# Minibinder interface design for an MmcQ/YjbR family DNA-binding protein

Target, an MmcQ/YjbR family DNA-binding protein from Micrococcales: MNGHEVQEFGIRLANLLPAVTQTNPFGPETEVFRVADRVFMLTSEIGMGEVVSLKCEPEYGLALRQEHESIIPGYHLNKRHWISIAGGASITEELLRDLVINSYELVIEKLPKKQRPLRAVIDETYATLPAEFGTPGFL

Starting minibinder, 68 residues: MKIKLSKEDEEIINELAKQARENETEFDISTEEARQLLAAAETYLEILDISDTDIDEAIYVLKEILKR

Here is the predicted structure of the unmutated complex.
Amino acid sequence: MNGHEVQEFGIRLANLLPAVTQTNPFGPETEVFRVADRVFMLTSEIGMGEVVSLKCEPEYGLALRQEHESIIPGYHLNKRHWISIAGGASITEELLRDLVINSYELVIEKLPKKQRPLRAVIDETYATLPAEFGTPGFL
Amino acid sequence: MKIKLSKEDEEIINELAKQARENETEFDISTEEARQLLAAAETYLEILDISDTDIDEAIYVLKEILKR
């Protein structure tokens, strides 16, 4: 996927997820996506082009950066907990979908129970995603 | 393009923190400006996973302004 395709895919997927909001606290060229009141995704443009930035478990993020040339430590983010995904030949829609969902689920897990979207609504969303997003693996 | 507080926002944050330390009770900032700056400051600390004394004091002041 190229950088524009990465951002377009990430934005479209994130906006289908329950309780997601999009704001621009740093100005119009950086978009910040929250589930409830916690950040799980950003979109921006850097020296490598258009990117999507996501939360990731530190060990998994390290493995992803070793495997994918266009996955880097979170650009201007906490480098242990964030990755930034630029366009690259190894970046597939299946990988990007799984990473967006992984970040969304990590943030939900840290929310107070009363602030979490209902699991039944989330599961129905995954089951009914448009064909272009495929079917998530077992979550 | 950078995911950062603007120079203008940093200057306002530093001034609010200074005024708070000096126990000032009047702040020259509109409700809408306060709301926008609070969003930027809180998001900045969240995505870096840091604390900063001046930013935390400015956030406290901004929240007090918005409580009215």

The site combined a hydrophobic patch (target P25, F26, V32, V39, L42 and L77) with polar neighbours, including target R34, H76 and N78. The binder approached it mainly through helix 2, with T43 and I47 on the patch and E46 in a salt bridge with target R34. From the binder's N-terminal loop, I3 reached target F26 and H76.

All structures and binding outcomes here were computed, not measured. Each mutant was built from and compared with the working design, the best one up to that point.

## Helix 2 and the target's hydrophobic patch

Swapping T43V and L48N together was predicted to weaken binding. Binder T43 had hydrogen-bonded to target R34, and binder L48 had rested on target L77. The mutant had no reliable pose, so the lost hydroxyl, the lost hydrophobic contact or both may have mattered.

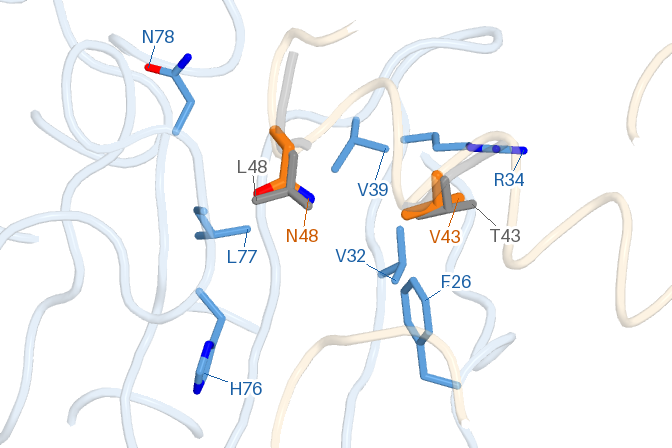
T43V and L48N near target F26, R34 and L77, with old side chains gray, new ones orange and target residues blue. These views use one predicted model apiece and draw its polar contacts as dashes; only those that persist from model to model count as bonds in the text.

The K2L/Y44V mutant underperformed in silico and could not be placed with confidence. Binder K2 had only grazed target H76, whereas binder Y44 had lain against target F26, a contact that the smaller valine might not reproduce.

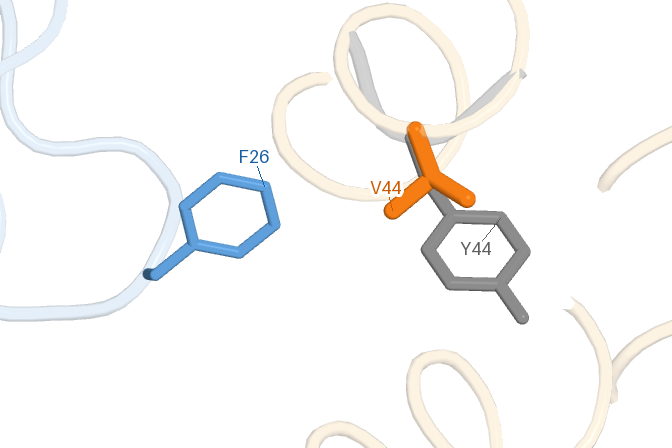
Y44V beside target F26.

With K4R and A39E, the modelled interaction got stronger, and both swaps were kept. Binder position 4 stayed peripheral. Where alanine had merely brushed target P25, E39 packed against it, hydrogen-bonded to target T23 and formed a salt bridge with target R34, which binder E46 gave up. These new contacts offered the likelier explanation, although the swaps were not separated.

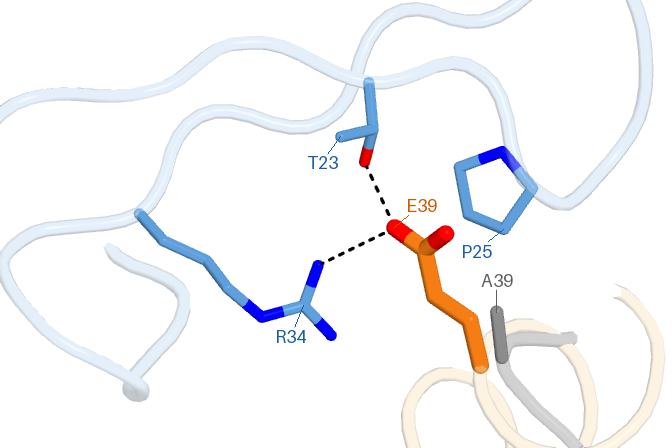
A39E with target T23, P25 and R34.

The E39R/L48Y mutant was predicted to bind far more weakly, with no dependable pose. Arginine put a positive charge where glutamate had paired with target R34, suggesting repulsion. The bulkier tyrosine may also have fitted poorly by target L77.

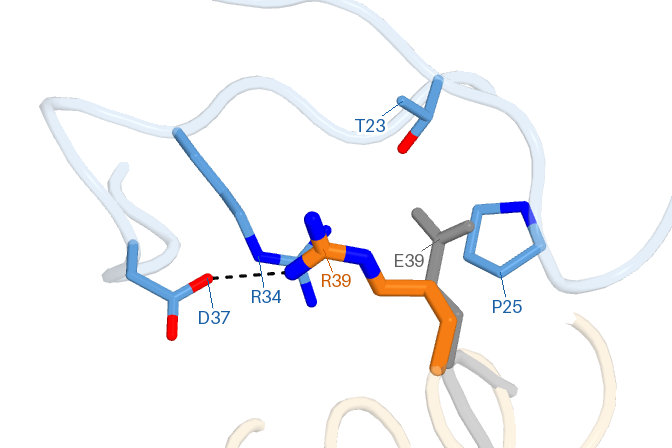
E39R near target T23, P25, R34 and D37.

On its own, I47W underperformed in silico. Isoleucine had nestled among target F26, V39, L42 and L77, with a backbone hydrogen bond to target N78. The mutant adopted a different pose in which tryptophan made no lasting contact, probably because the ring was too large for that pocket.

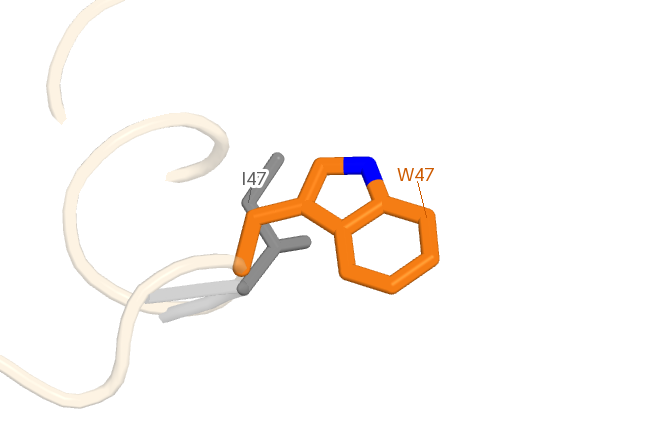
I47W, with the old binder laid onto the new pose and no target residue close enough to draw.

Combining T25I, E39F and T43V made the modelled interaction much weaker and left the pose uncertain. Binder T25 had made no steady contact. The other two swaps removed the groups that bonded to target T23 and R34, a plausible source of the loss.

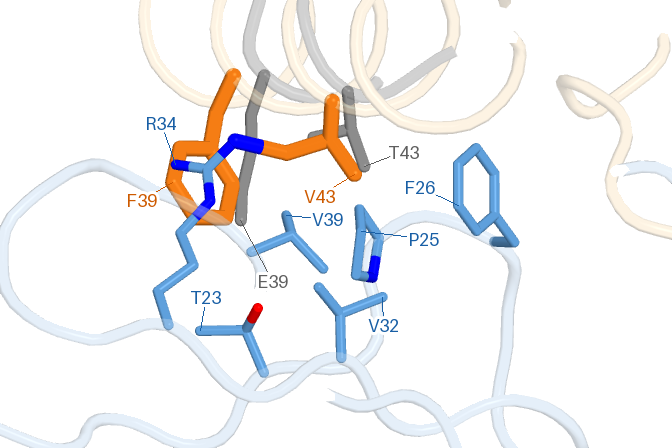
T43V and E39F among target T23, P25, F26 and R34.

E46R with I47Q was predicted to weaken binding sharply, and no clear pose emerged. Binder E46 had lain against target R38 and hydrogen-bonded to the backbone of target V39. Arginine presumably suited that basic neighbourhood poorly, while glutamine brought an amide to a hydrophobic pocket.

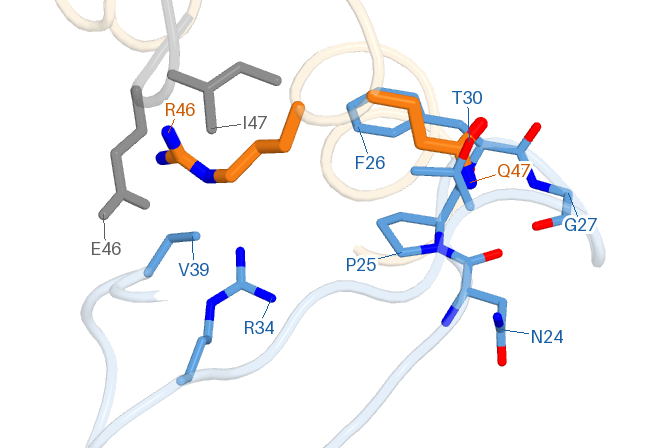
I47Q and E46R laid onto the earlier design's pose, near target P25, F26, R34 and V39.

The modelled interaction got weaker with K2L and T43D. The binder shifted pose, and both positions lost their contacts, including that of K2 with target H76. Burying a charged aspartate against target F26 and V32 may have been too costly, even with target R34 nearby.

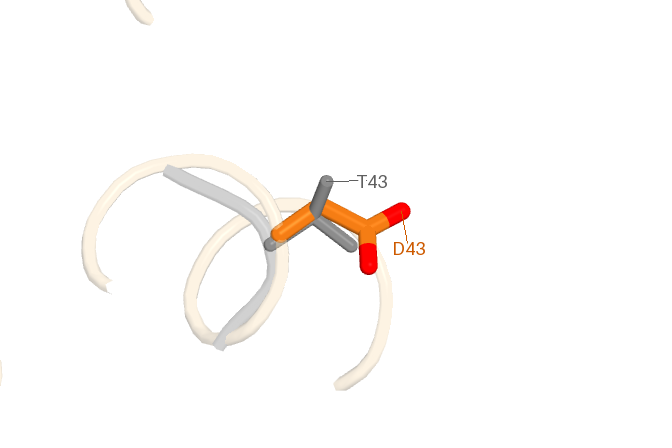
T43D, with the old binder overlaid on the new pose and no target residue within drawing range.

The T25I/E39A mutant underperformed in silico. Binder position 25 still had no steady partner, while A39 lost the bonds to target T23 and R34. Binder E46 recovered its salt bridge to target R34, but this apparently did not compensate, and binder M1, K2 and A40 also lost contacts.

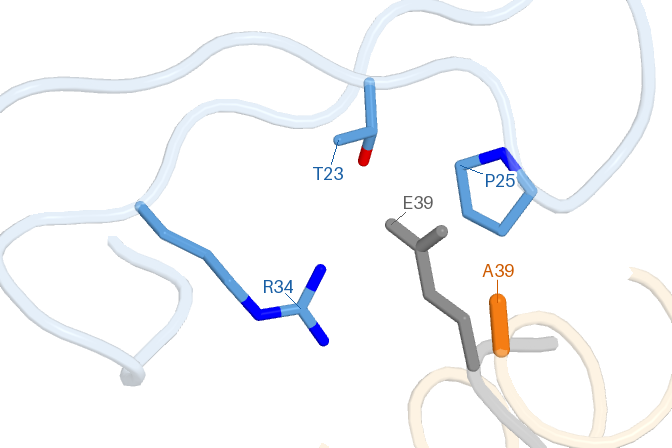
E39A beside target T23, P25 and R34.

## The end of helix 2 and the target's H76–N78 loop

Together, E42Q and L48N were predicted to weaken binding, and the pose was unresolved. Binder E42 had not steadily touched the target, whereas L48 had leaned on target L77. Asparagine may have been too short and polar to replace it, though that swap was never tested alone.

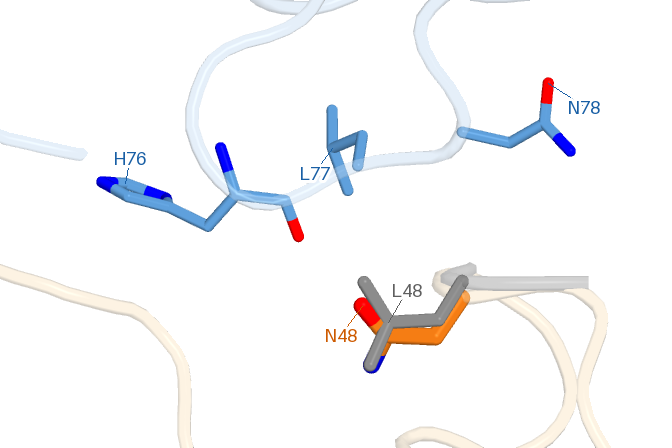
L48N with target H76, L77 and N78.

The K2G/T43I mutant was predicted to bind more tightly and became the working design. Binder position 2 traded packing on target H76 for a backbone hydrogen bond to target T30. Binder I43 gave up threonine's hydrogen bond but lay against target F26, V32, R34 and V39. Better hydrophobic burial, a more flexible loop or both could have accounted for the gain.

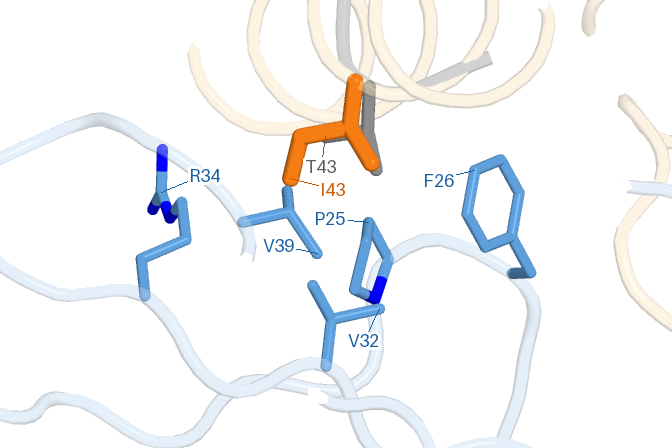
T43I among target P25, F26, V32, R34 and V39.

The single swap L48K outperformed the working design in silico and was carried forward. Leucine had rested on target L77, while lysine lay along target H76 and hydrogen-bonded to its backbone. A long chain tipped with a hydrogen-bond donor appeared to suit this loop, offering packing and a polar bond at once.

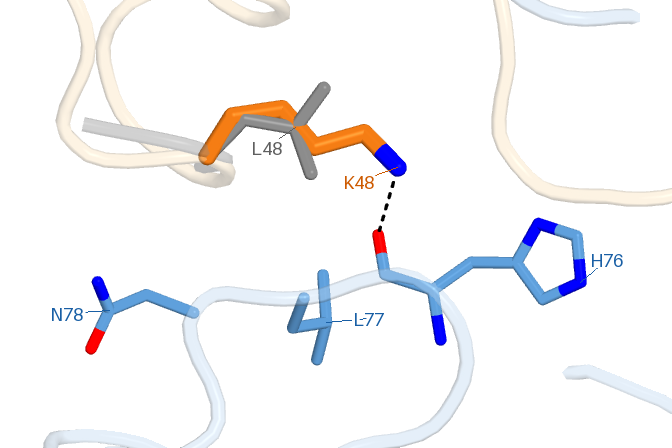
L48K beside target H76, L77 and N78.

With E46A and K48E, the modelled interaction got far weaker, and no trustworthy pose remained. Alanine could not keep the side-chain bond to the backbone of target V39, and glutamate could not donate one to the backbone of target H76. Either loss might have been responsible.

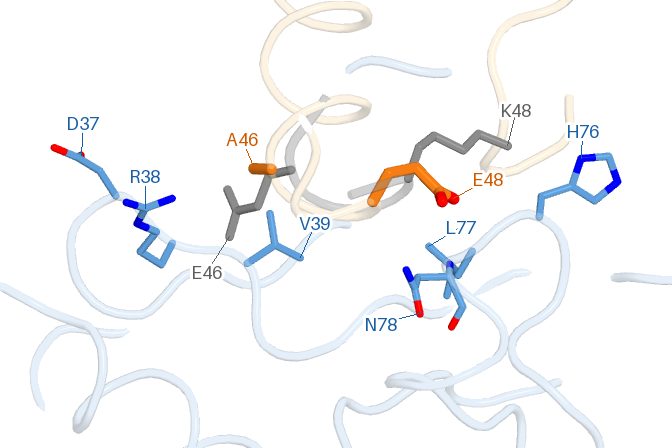
K48E and E46A near target R38, V39, H76 and N78.

## The N-terminal loop and the pocket around binder position 47

Q36R, I47V and D54V were jointly predicted to strengthen binding, and all three were retained. Unlike glutamine, binder R36 reached target P25 and hydrogen-bonded to its backbone. Binder V47 left target F26 and met target W82, keeping its contacts with target V39, L77 and N78. Binder position 54, in helix 3, had no steady contact before or after. The new bond or the altered pocket fit may have helped.

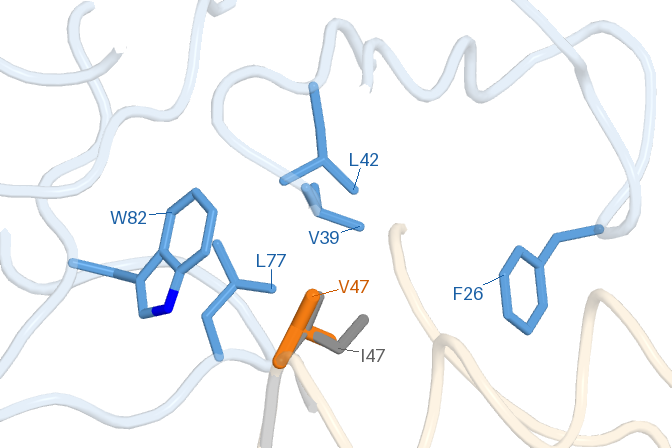
I47V among target F26, V39, L42, L77 and W82.

The modelled interaction got stronger with I3V and L5F, which both joined the working design. Binder V3 kept target F26 and L77 but no longer reached target L42. Binder F5 packed against target F26, which leucine had only skimmed, suggesting a useful aromatic pairing. The backbones of binder V47 and K48 also gained hydrogen bonds to target W82 and N78, respectively.

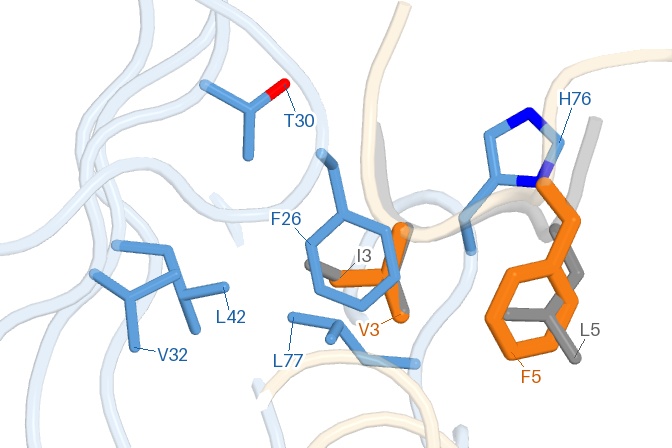
I3V and L5F near target F26, L42 and L77.

The G2S/I43T/K48F mutant underperformed by a wide margin in silico. Binder S2 added a hydrogen bond to the backbone of target Y75, and binder T43 bonded to target R34 but lost target V39. Binder F48 lay on target H76 and L77 without lysine's side-chain bond, and binder V47 lost its bond to target W82. With gains as well as losses, the contacts did not readily explain so large a drop.

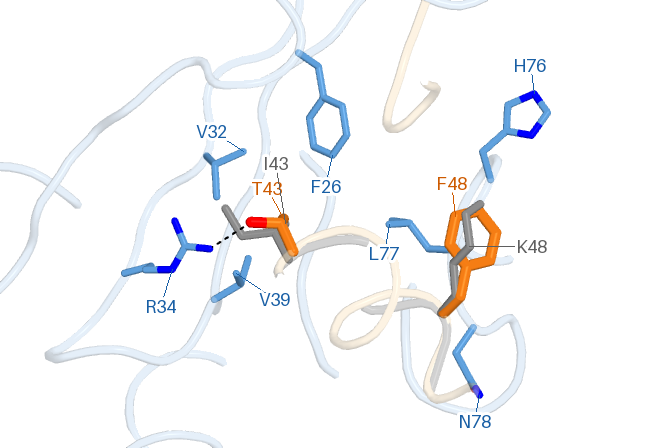
I43T and K48F with target R34, V39, H76 and L77.

A mutant carrying Y44L, V47L and K48M was predicted to bind much more weakly. Binder L44 packed on target F26 and binder L47 reached target L42, but the hydrogen bond to target W82 disappeared. Binder M48 touched target L77 without lysine's bonds to target H76 and N78, and binder F5 came off target F26. The extra packing seemingly could not offset these losses.

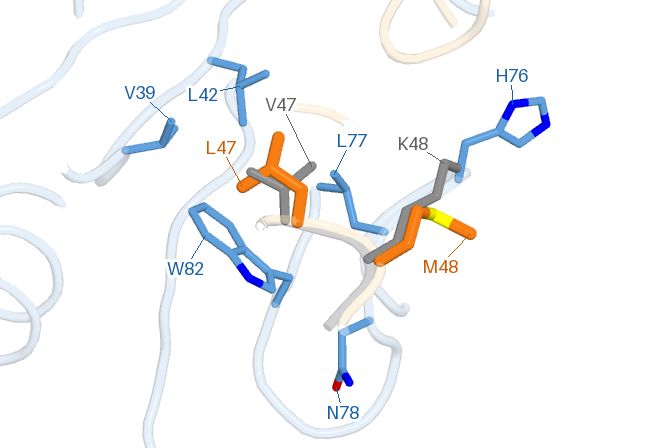
V47L and K48M near target L42, H76, L77, N78 and W82.

## The whole interface

The best design carried K2G, I3V, K4R, L5F, Q36R, A39E, T43I, I47V, L48K and D54V. It far outperformed the starting design in silico, and its interface was predicted with confidence.

Final sequence: MGVRFSKEDEEIINELAKQARENETEFDISTEEARRLLEAAEIYLEVKDISDTVIDEAIYVLKEILKR

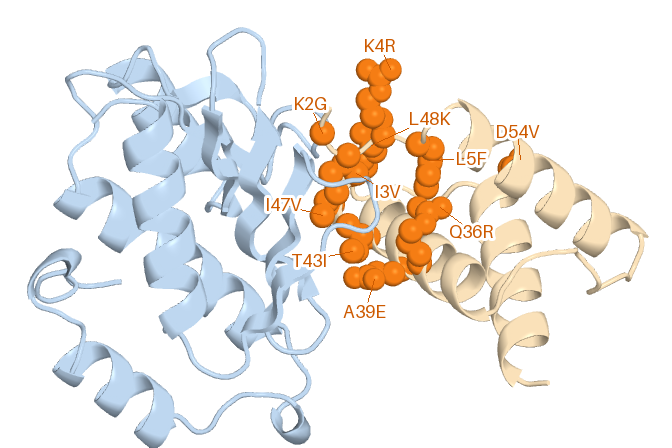
The final complex, with the target pale blue, the binder pale orange and side chains that differ from the start as orange spheres.

The predictions favored a hydrophobic centre ringed by polar bonds. At the centre, binder I43 and V47 supplied compact, branched side chains for the patch around target V39, while binder V3, F5 and A40 covered target F26. Around it, they favored glutamate at binder position 39 for target T23 and R34, and at 46 for the backbone of target V39. Long donors, binder R36 and K48, reached the backbones of target P25 and H76, and binder G2 bonded to target T30.

Only L48K was shown to help by itself, so the other preferences were inferred from combined swaps. The predictions argued against tryptophan at binder position 47 and, less directly, against glutamine there, acids at 43 or 48, hydrophobic replacements for K48, and removing or reversing the charge at 39 or 46.